# Shaping a minibinder for a bacterial toxin-antitoxin protein

The target is a cytotoxic translational repressor from an Actinomycetota toxin-antitoxin stability system, or possibly one domain of it: MKFDRTPAFRREAARLPQEHLELFKDVVRNHLLPALNAGAHRGETPWPKRLRIHKLQDHDVYSLTWNFASPDGRATFSFMADDQGEPVLIWRRIGSHAIYHDP

The starting design is a 69-residue minibinder: LYDFDRLERRDYRRLKRLYRRYRRDPSRRNRRRAIRLALRLLGVPDSEGDDLFFSMQMYFDIYGDQRPD

Here is the predicted structure of the unmutated complex.
Amino acid sequence: MKFDRTPAFRREAARLPQEHLELFKDVVRNHLLPALNAGAHRGETPWPKRLRIHKLQDHDVYSLTWNFASPDGRATFSFMADDQGEPVLIWRRIGSHAIYHDP
Amino acid sequence: LYDFDRLERRDYRRLKRLYRRYRRDPSRRNRRRAIRLALRLLGVPDSEGDDLFFSMQMYFDIYGDQRPD
Repeated sequence: MKFDRTPAFRREAARLPQEHLELFKDVVRNHLLPALNAGAHRGETPWPKRLRIHKLQDHDVYSLTWNFASPDGRATFSFMADDQGEPVLIWRRIGSHAIYHDP
Repeated sequence: LYDFDRLERRDYRRLKRLYRRYRRDPSRRNRRRAIRLALRLLGVPDSEGDDLFFSMQMYFDIYGDQRPD
């Protein structure tokens, strides 16, 4: 799975404490990426329950929990196709629950 | 999109090595060396260097174990 990000995500990630950004990357590598490789985005396997992934109503946007301590870290993502029709995961926002105001 | 998966095996290994050096010693010199190589290999303008480096960090820290070779 290829990824990209929005400018909003880049700015928000830059404001995270370094240990929080490292935690997010570890969650993506160890939990999200294996699920994507197993076809979770195509409905071929369930999403890992601990990530609390769900599609936001009235949006083609998904929510993910990446910080399991308190307060929870959140990120939003969507899918698009590249020039060859291959799926690309787009990180839209990262931060706290407040990102749901404009996911 | 910065497409690191399309790098030839030799170029991929070279870029990964420079990025891993930066991870061990996050100096301005090691950052600049990794950016310069990535800009050249991907054929992107120098003005995109900081955006490219962010994408490189995300790629190698998340996906870099998936080799294109």

The site joins a short target strand, F3 to R5, with helical stretches on which hydrophobic F9, V28 and L33 lie among positively charged R10, K25 and R29. The binder lays its third helix across this surface, presenting D51, F54, M58, D61, I62 and Y63. Its opening loop and R23, on helix 1, also reach the target.

All structures and binding outcomes here are computed rather than measured, so they may be mistaken. Each round makes replacements in the current lead, the best design so far, and is judged against it.

## The opening loop and the face of helix 3

Q: Round 1. Up, down or flat: where does binding go after L1M/E8S?

A: Up, by prediction, and both replacements enter the current lead. In the binder's opening loop, L1 rests against target D4 and V88, while the more flexible methionine lies along target K2 and D4. Position 8 makes no lasting contact in either form. Elsewhere, binder M58 gains target F24, binder D50 loses a backbone hydrogen bond to target R10, and binder R6 no longer sits near target K2. Better packing and less repulsion between positive charges may explain the gain, though neither replacement is tested alone.

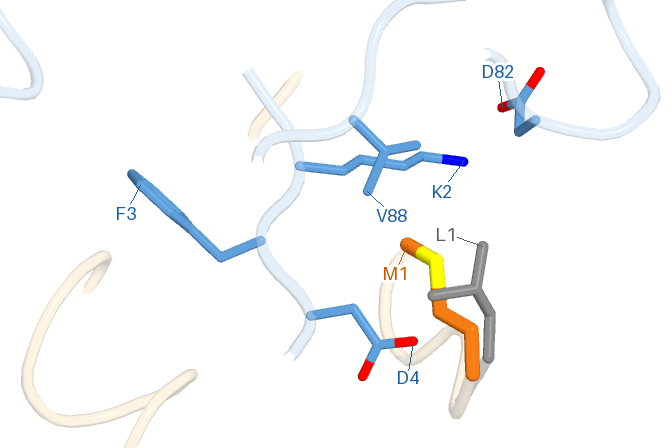
L1M beside target K2, D4 and V88, with the old side chain gray, the new one orange and target residues blue. Only one of the repeated predictions is pictured each time, with dashes for its possible hydrogen bonds; the text goes by what most predictions agree on, which may be fewer bonds.

Q: Round 2. True or false: M58Q/I62V would boost affinity for the target.

A: False; predicted affinity falls steeply, and the lead stays. On helix 3, M58 lies against target F24 and K25, and I62 against target F3 and V28. The variant docks differently, with Q58 on target F3 and V62 on target F9 and W91. Making one side chain polar and shortening the other probably weakens the hydrophobic patch that positions the helix.

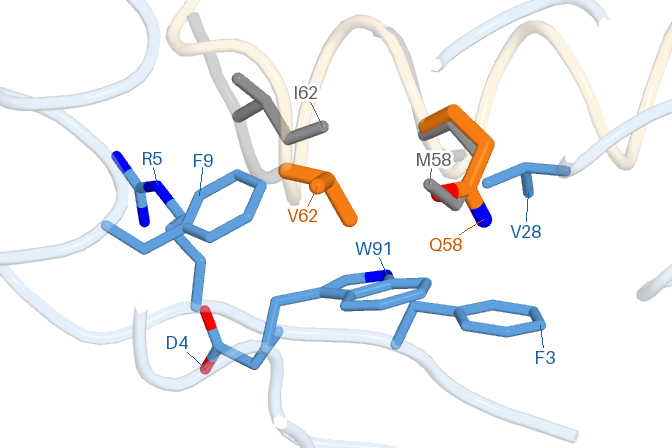
M58Q and I62V near target F3, F9, V28 and W91, with the old binder laid onto the new pose.

Q: Round 3. Tighter or looser binding after D3W/F54D/M58Y?

A: Much looser in the model, which finds no reliable arrangement for the pair. In the lead, loop residue D3 only grazes target K2, but F54 nestles among target R5, F9, R10 and A13. Aspartate suits the arginines in charge, yet cannot supply a ring's nonpolar surface. Tyrosine may also be too bulky for the place M58 occupies beside target F24. The set is dropped.

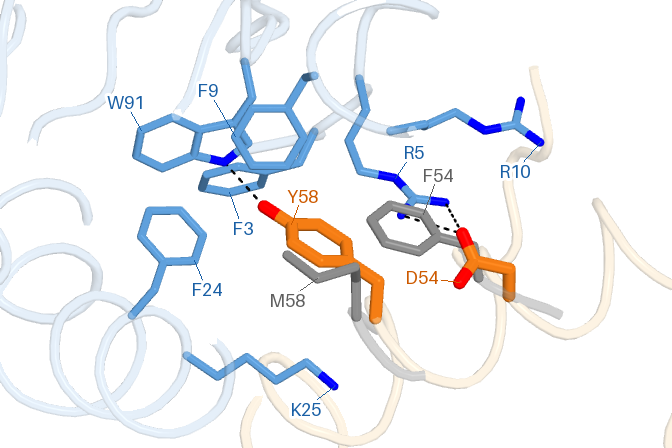
F54D and M58Y with target R5, F9, R10, F24 and K25.

Q: Round 4. Put plainly, does F54M/Y63M/Q66I help or harm binding?

A: It harms predicted binding badly, leaving no trustworthy complex, so the lead stands. Helix 3 gives up the F54 ring and also Y63, which covers target F3 and L33 and hydrogen-bonds to the backbone of target M1. Binder Q66, in the following loop, only brushes target L33. The lost rings are natural suspects, but the effects cannot be separated.

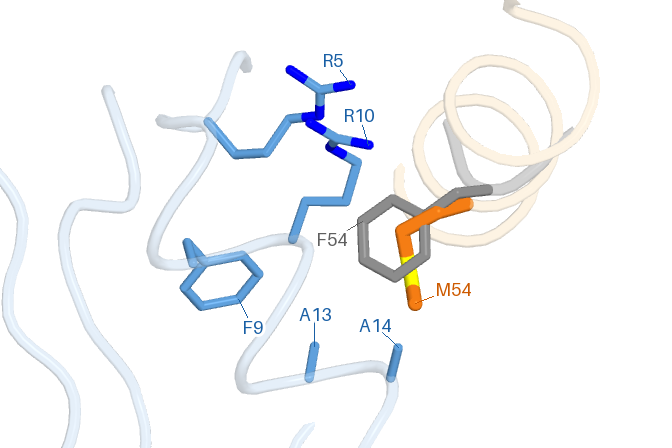
F54M among target R5, F9, R10 and A13.

## The charged rim and its neighbors

Q: Round 5. Is binding up, down or flat after D5W/R23Y/Q57A?

A: Down, as computed, and nothing carries forward. In the opening loop, tryptophan settles against target K2, which D5 hardly reaches. Position 57 on helix 3 skims target K25 either way. Binder R23, however, forms a salt bridge with target E22, and tyrosine keeps no stable contact. Losing that bridge may outweigh both the new packing and the relief of removing a positive charge near target K25.

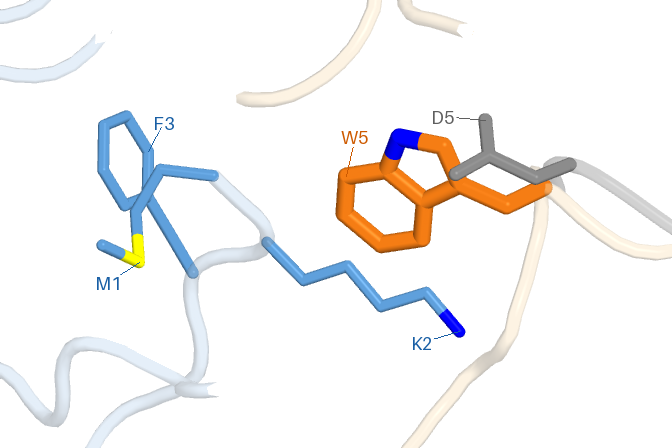
D5W next to target M1, K2 and F3.

Q: Round 6. True or false: D50E/F54W/Y63D would raise affinity.

A: False; modelled affinity drops sharply, no dependable docking emerges, and the lead is kept. All three sit on helix 3, where D50 has only a glancing contact with target R10. Tryptophan may overfill the space F54 occupies beside target F9, while aspartate at 63 would put a charge against hydrophobic target F3 and L33.

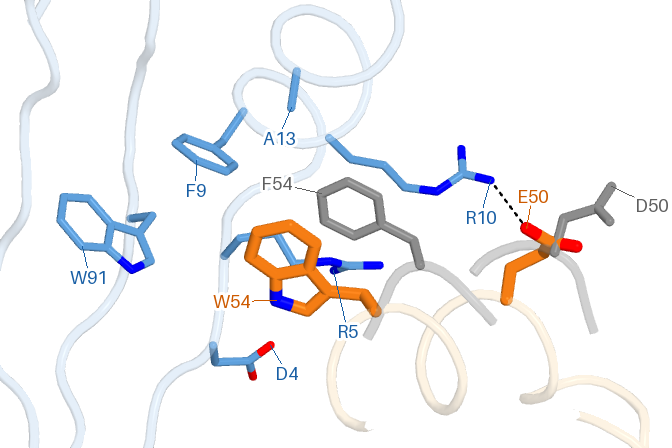
D50E and F54W with target R5, F9, R10 and A13.

Q: Round 7. Does S47R/D51E make binding tighter or looser?

A: Tighter, the prediction says, and this becomes the current lead. Position 47, early in helix 3, has no settled target contact before or after. Binder D51 has a backbone hydrogen bond with target R5 and a salt bridge with target R10. Glutamate keeps both, adds a bridge to R5 and leans against R10. Its extra reach is a plausible cause, though an indirect effect of S47R is possible.

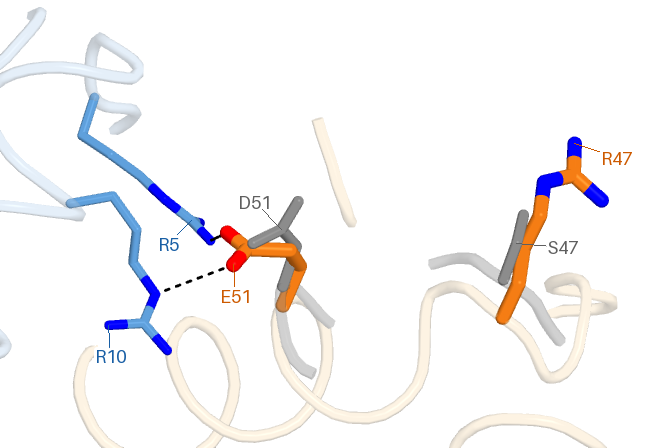
S47R and D51E with target R5 and R10.

Q: Round 8. Does E51V/D61N help binding or harm it?

A: It does severe harm to computed binding, with no credible placement of the binder, and is discarded. Valine cannot reproduce the bridges from E51 to target R5 and R10. Farther along helix 3, D61 pairs with target K25 and makes a backbone hydrogen bond with target R29. Neutral asparagine would ease repulsion from target E22 but forfeit the K25 bridge. Removing both acids probably costs too much attraction to this positive surface.

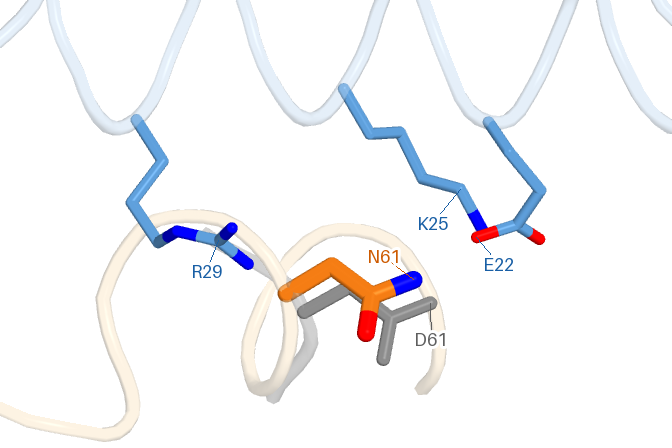
D61N near target E22, K25 and R29, with the variant laid onto the earlier design's pose.

Q: Round 9. Up, down or flat after L42F/L52I/S55D?

A: Predicted binding is about flat, so the lead holds. Positions 42 on helix 2 and 52 on helix 3 make no persistent target contact. At binder position 55, a hydrogen bond to target R5 becomes a salt bridge. Meanwhile, among smaller shifts, binder E51 loses its backbone hydrogen bond with target R5 and its bridge to target R10. The gains and losses may cancel.

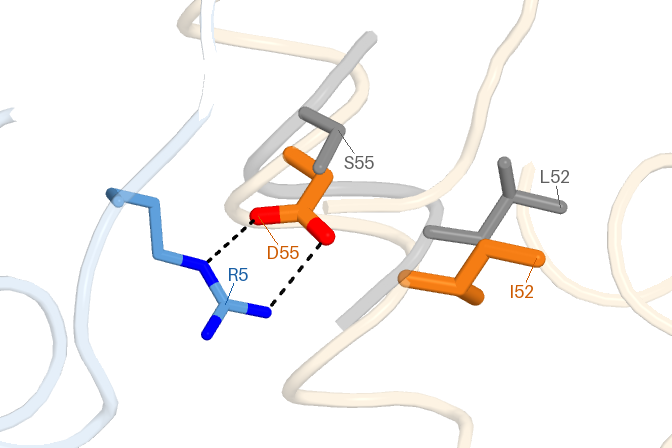
L52I and S55D with target R5.

## Along helix 3 to the loop beyond

Q: Round 10. True or false: Y22W/E51D/Y63Q would strengthen binding.

A: True, predicted affinity goes up, and all three join the current lead. Position 22 on helix 1 has no steady partner on the target. Back at aspartate, binder residue 51 keeps its bridge to target R10 and its backbone bond with target R5, but loses the R5 bridge. Binder Q63 preserves tyrosine's hydrogen bond to target M1 and its packing on target F3, while target L33 passes to binder Q66. Binder M58 also gains target F9, and binder I62 gains target K25. The slimmer glutamine may let the helix seat better, but no replacement can claim the credit alone.

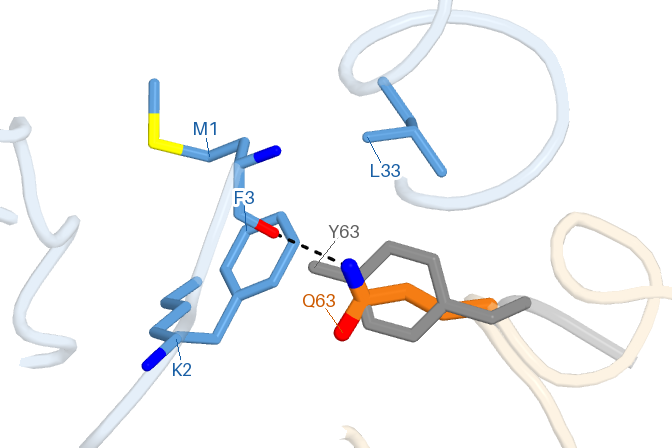
Y63Q beside target M1, F3 and L33.

Q: Round 11. Tighter or looser with R23H/F54H?

A: Far looser by prediction, with no convincing bound structure, so the lead is unchanged. Histidine is shorter than arginine and mostly neutral, making it a poor partner for target E22. At 54 it offers a smaller, more polar ring to target F9 and A13. Either change could be responsible.

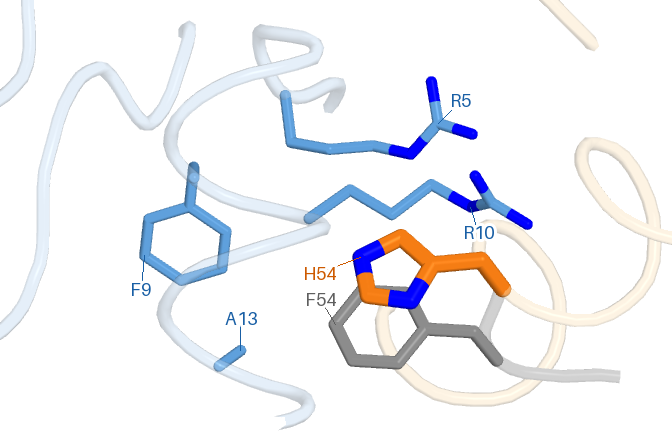
F54H among target R5, F9, R10 and A13.

Q: Round 12. In plain terms, does R47S/Q66E help or harm?

A: Neither, really; expected binding is about the same, and the pair is not adopted. Binder position 47 still holds no lasting contact. In the closing loop, E66 stays against target L33 and adds a hydrogen bond to target N37. A bond at the rim may be worth little because water competes for it.

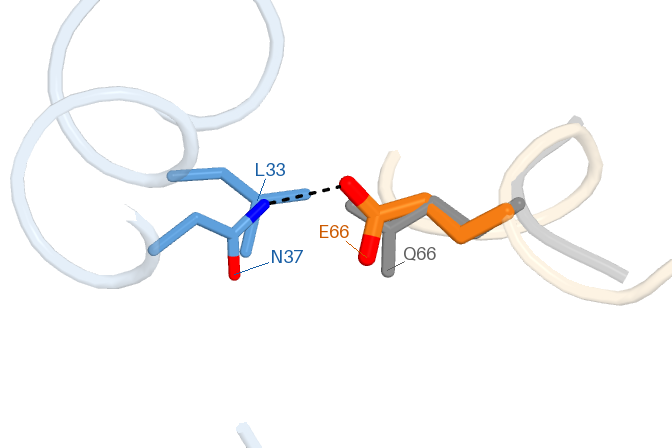
Q66E with target L33 and N37.

Q: Round 13. Does M58F/I62Y send binding up, send it down or leave it flat?

A: Far down in the model, which cannot place the binder with confidence, and the lead remains. Binder M58 fits against target F9, F24 and K25, and binder I62 against target K25 and V28. Aromatic rings keep much of that hydrophobic character but are wider and stiffer, which suggests that shape matters here too.

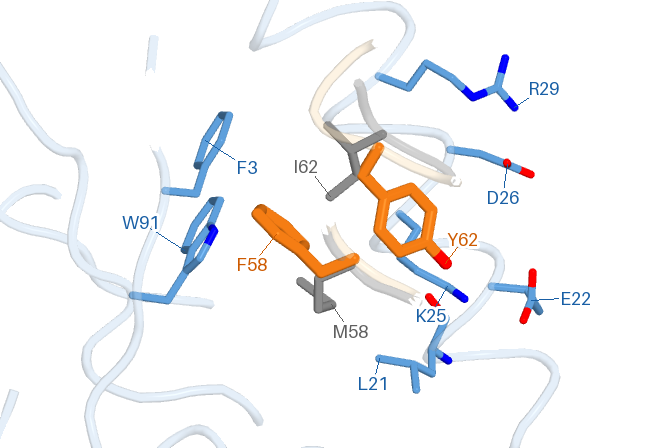
M58F and I62Y near target F3, K25 and R29, with the variant laid onto the earlier design's pose.

Q: Round 14. True or false: D51E/S55D would improve affinity.

A: False; computed affinity stays roughly level, and neither is kept. Both new acids on helix 3 form salt bridges with target R5. However, binder position 51 loses its bridge to target R10 and its backbone bond with R5, and D55 sits near the like charge of target D4. The attraction seems to be redistributed without growing.

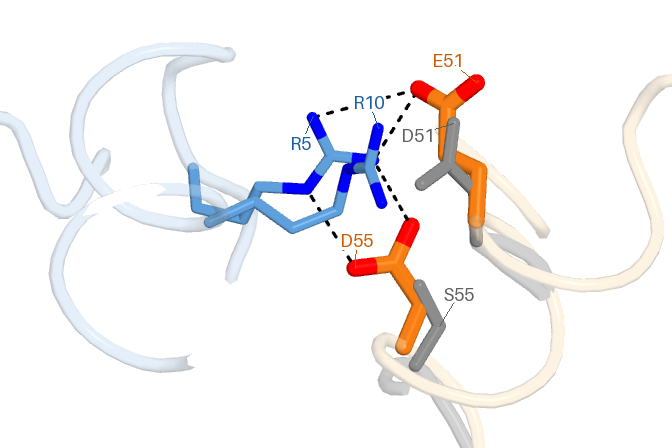
D51E and S55D facing target R5 and R10.

## Across from target E22

Q: Round 15. Is binding tighter or looser after R23N/F54W?

A: It is predicted to be much looser, without a well-defined complex, and the variant is set aside. Asparagine lacks the charge and length that R23 uses to reach target E22. Tryptophan again may crowd the space beside target F9 and A13, though it has not been tried alone.

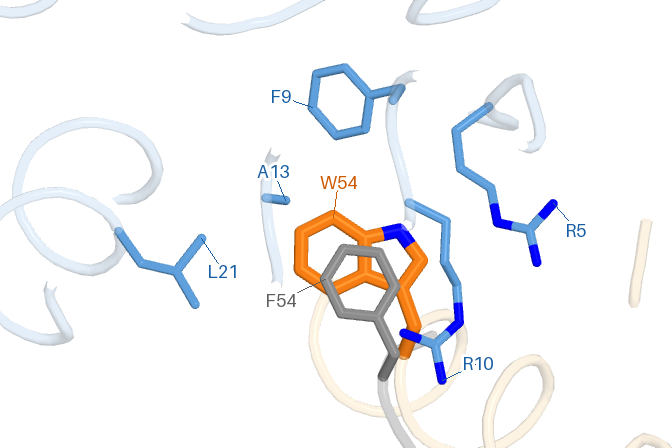
F54W among target R5, F9, R10 and A13.

Q: Round 16. Tell me plainly: does R23Q/Q66M help or harm binding?

A: It greatly harms modelled binding, giving no reliable docking, and the lead stays. Glutamine at 23 removes the charge that pairs with target E22. Methionine at 66 looks compatible with target L33, but replaces a polar loop residue. The lost bridge is a reasonable suspect, yet round 5 loses it with milder damage, so the contacts do not fully explain this fall.

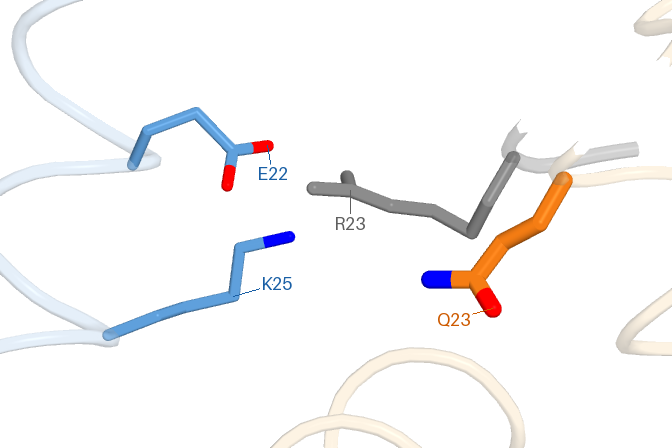
R23Q opposite target E22 and K25.

## What this target wants from a binder

The best design overall comes from round 10 and carries L1M/E8S/Y22W/S47R/Y63Q. It is predicted to bind far better than the start, with a confidently modelled interface.

Its sequence: MYDFDRLSRRDYRRLKRLYRRWRRDPSRRNRRRAIRLALRLLGVPDREGDDLFFSMQMYFDIQGDQRPD

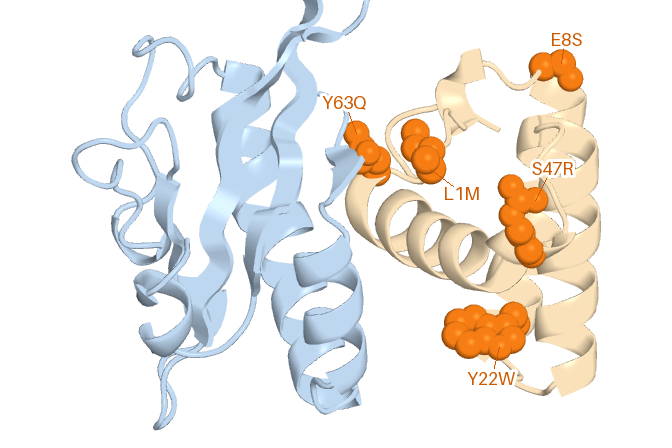
The whole final complex, with the target pale blue, the binder pale orange and side chains that differ from the start as orange spheres.

The predictions favor a closely fitted hydrophobic stripe on binder helix 3: phenylalanine at 54 against target F9 and A13, flexible methionine at 58 against target F9 and F24, and isoleucine at 62 against target V28. Every round that alters this stripe fares far worse, whether the new side chains are larger, smaller or more polar.

Around the stripe, they favor complementary charges: an acid of either length at 51 for target R5 and R10, aspartate at 61 for target K25, and arginine at 23 for target E22. Position 63 suits glutamine or tyrosine, which can both lie on target F3 and hydrogen-bond to the backbone of target M1. Methionine fits at binder position 1, and glutamine or glutamate at 66.

The models argue against reshaping the stripe or neutralizing those charges, and show no clear reward for adding an acid at 55 or 66. Because every round changes several residues together, these preferences are inferences from the overall pattern.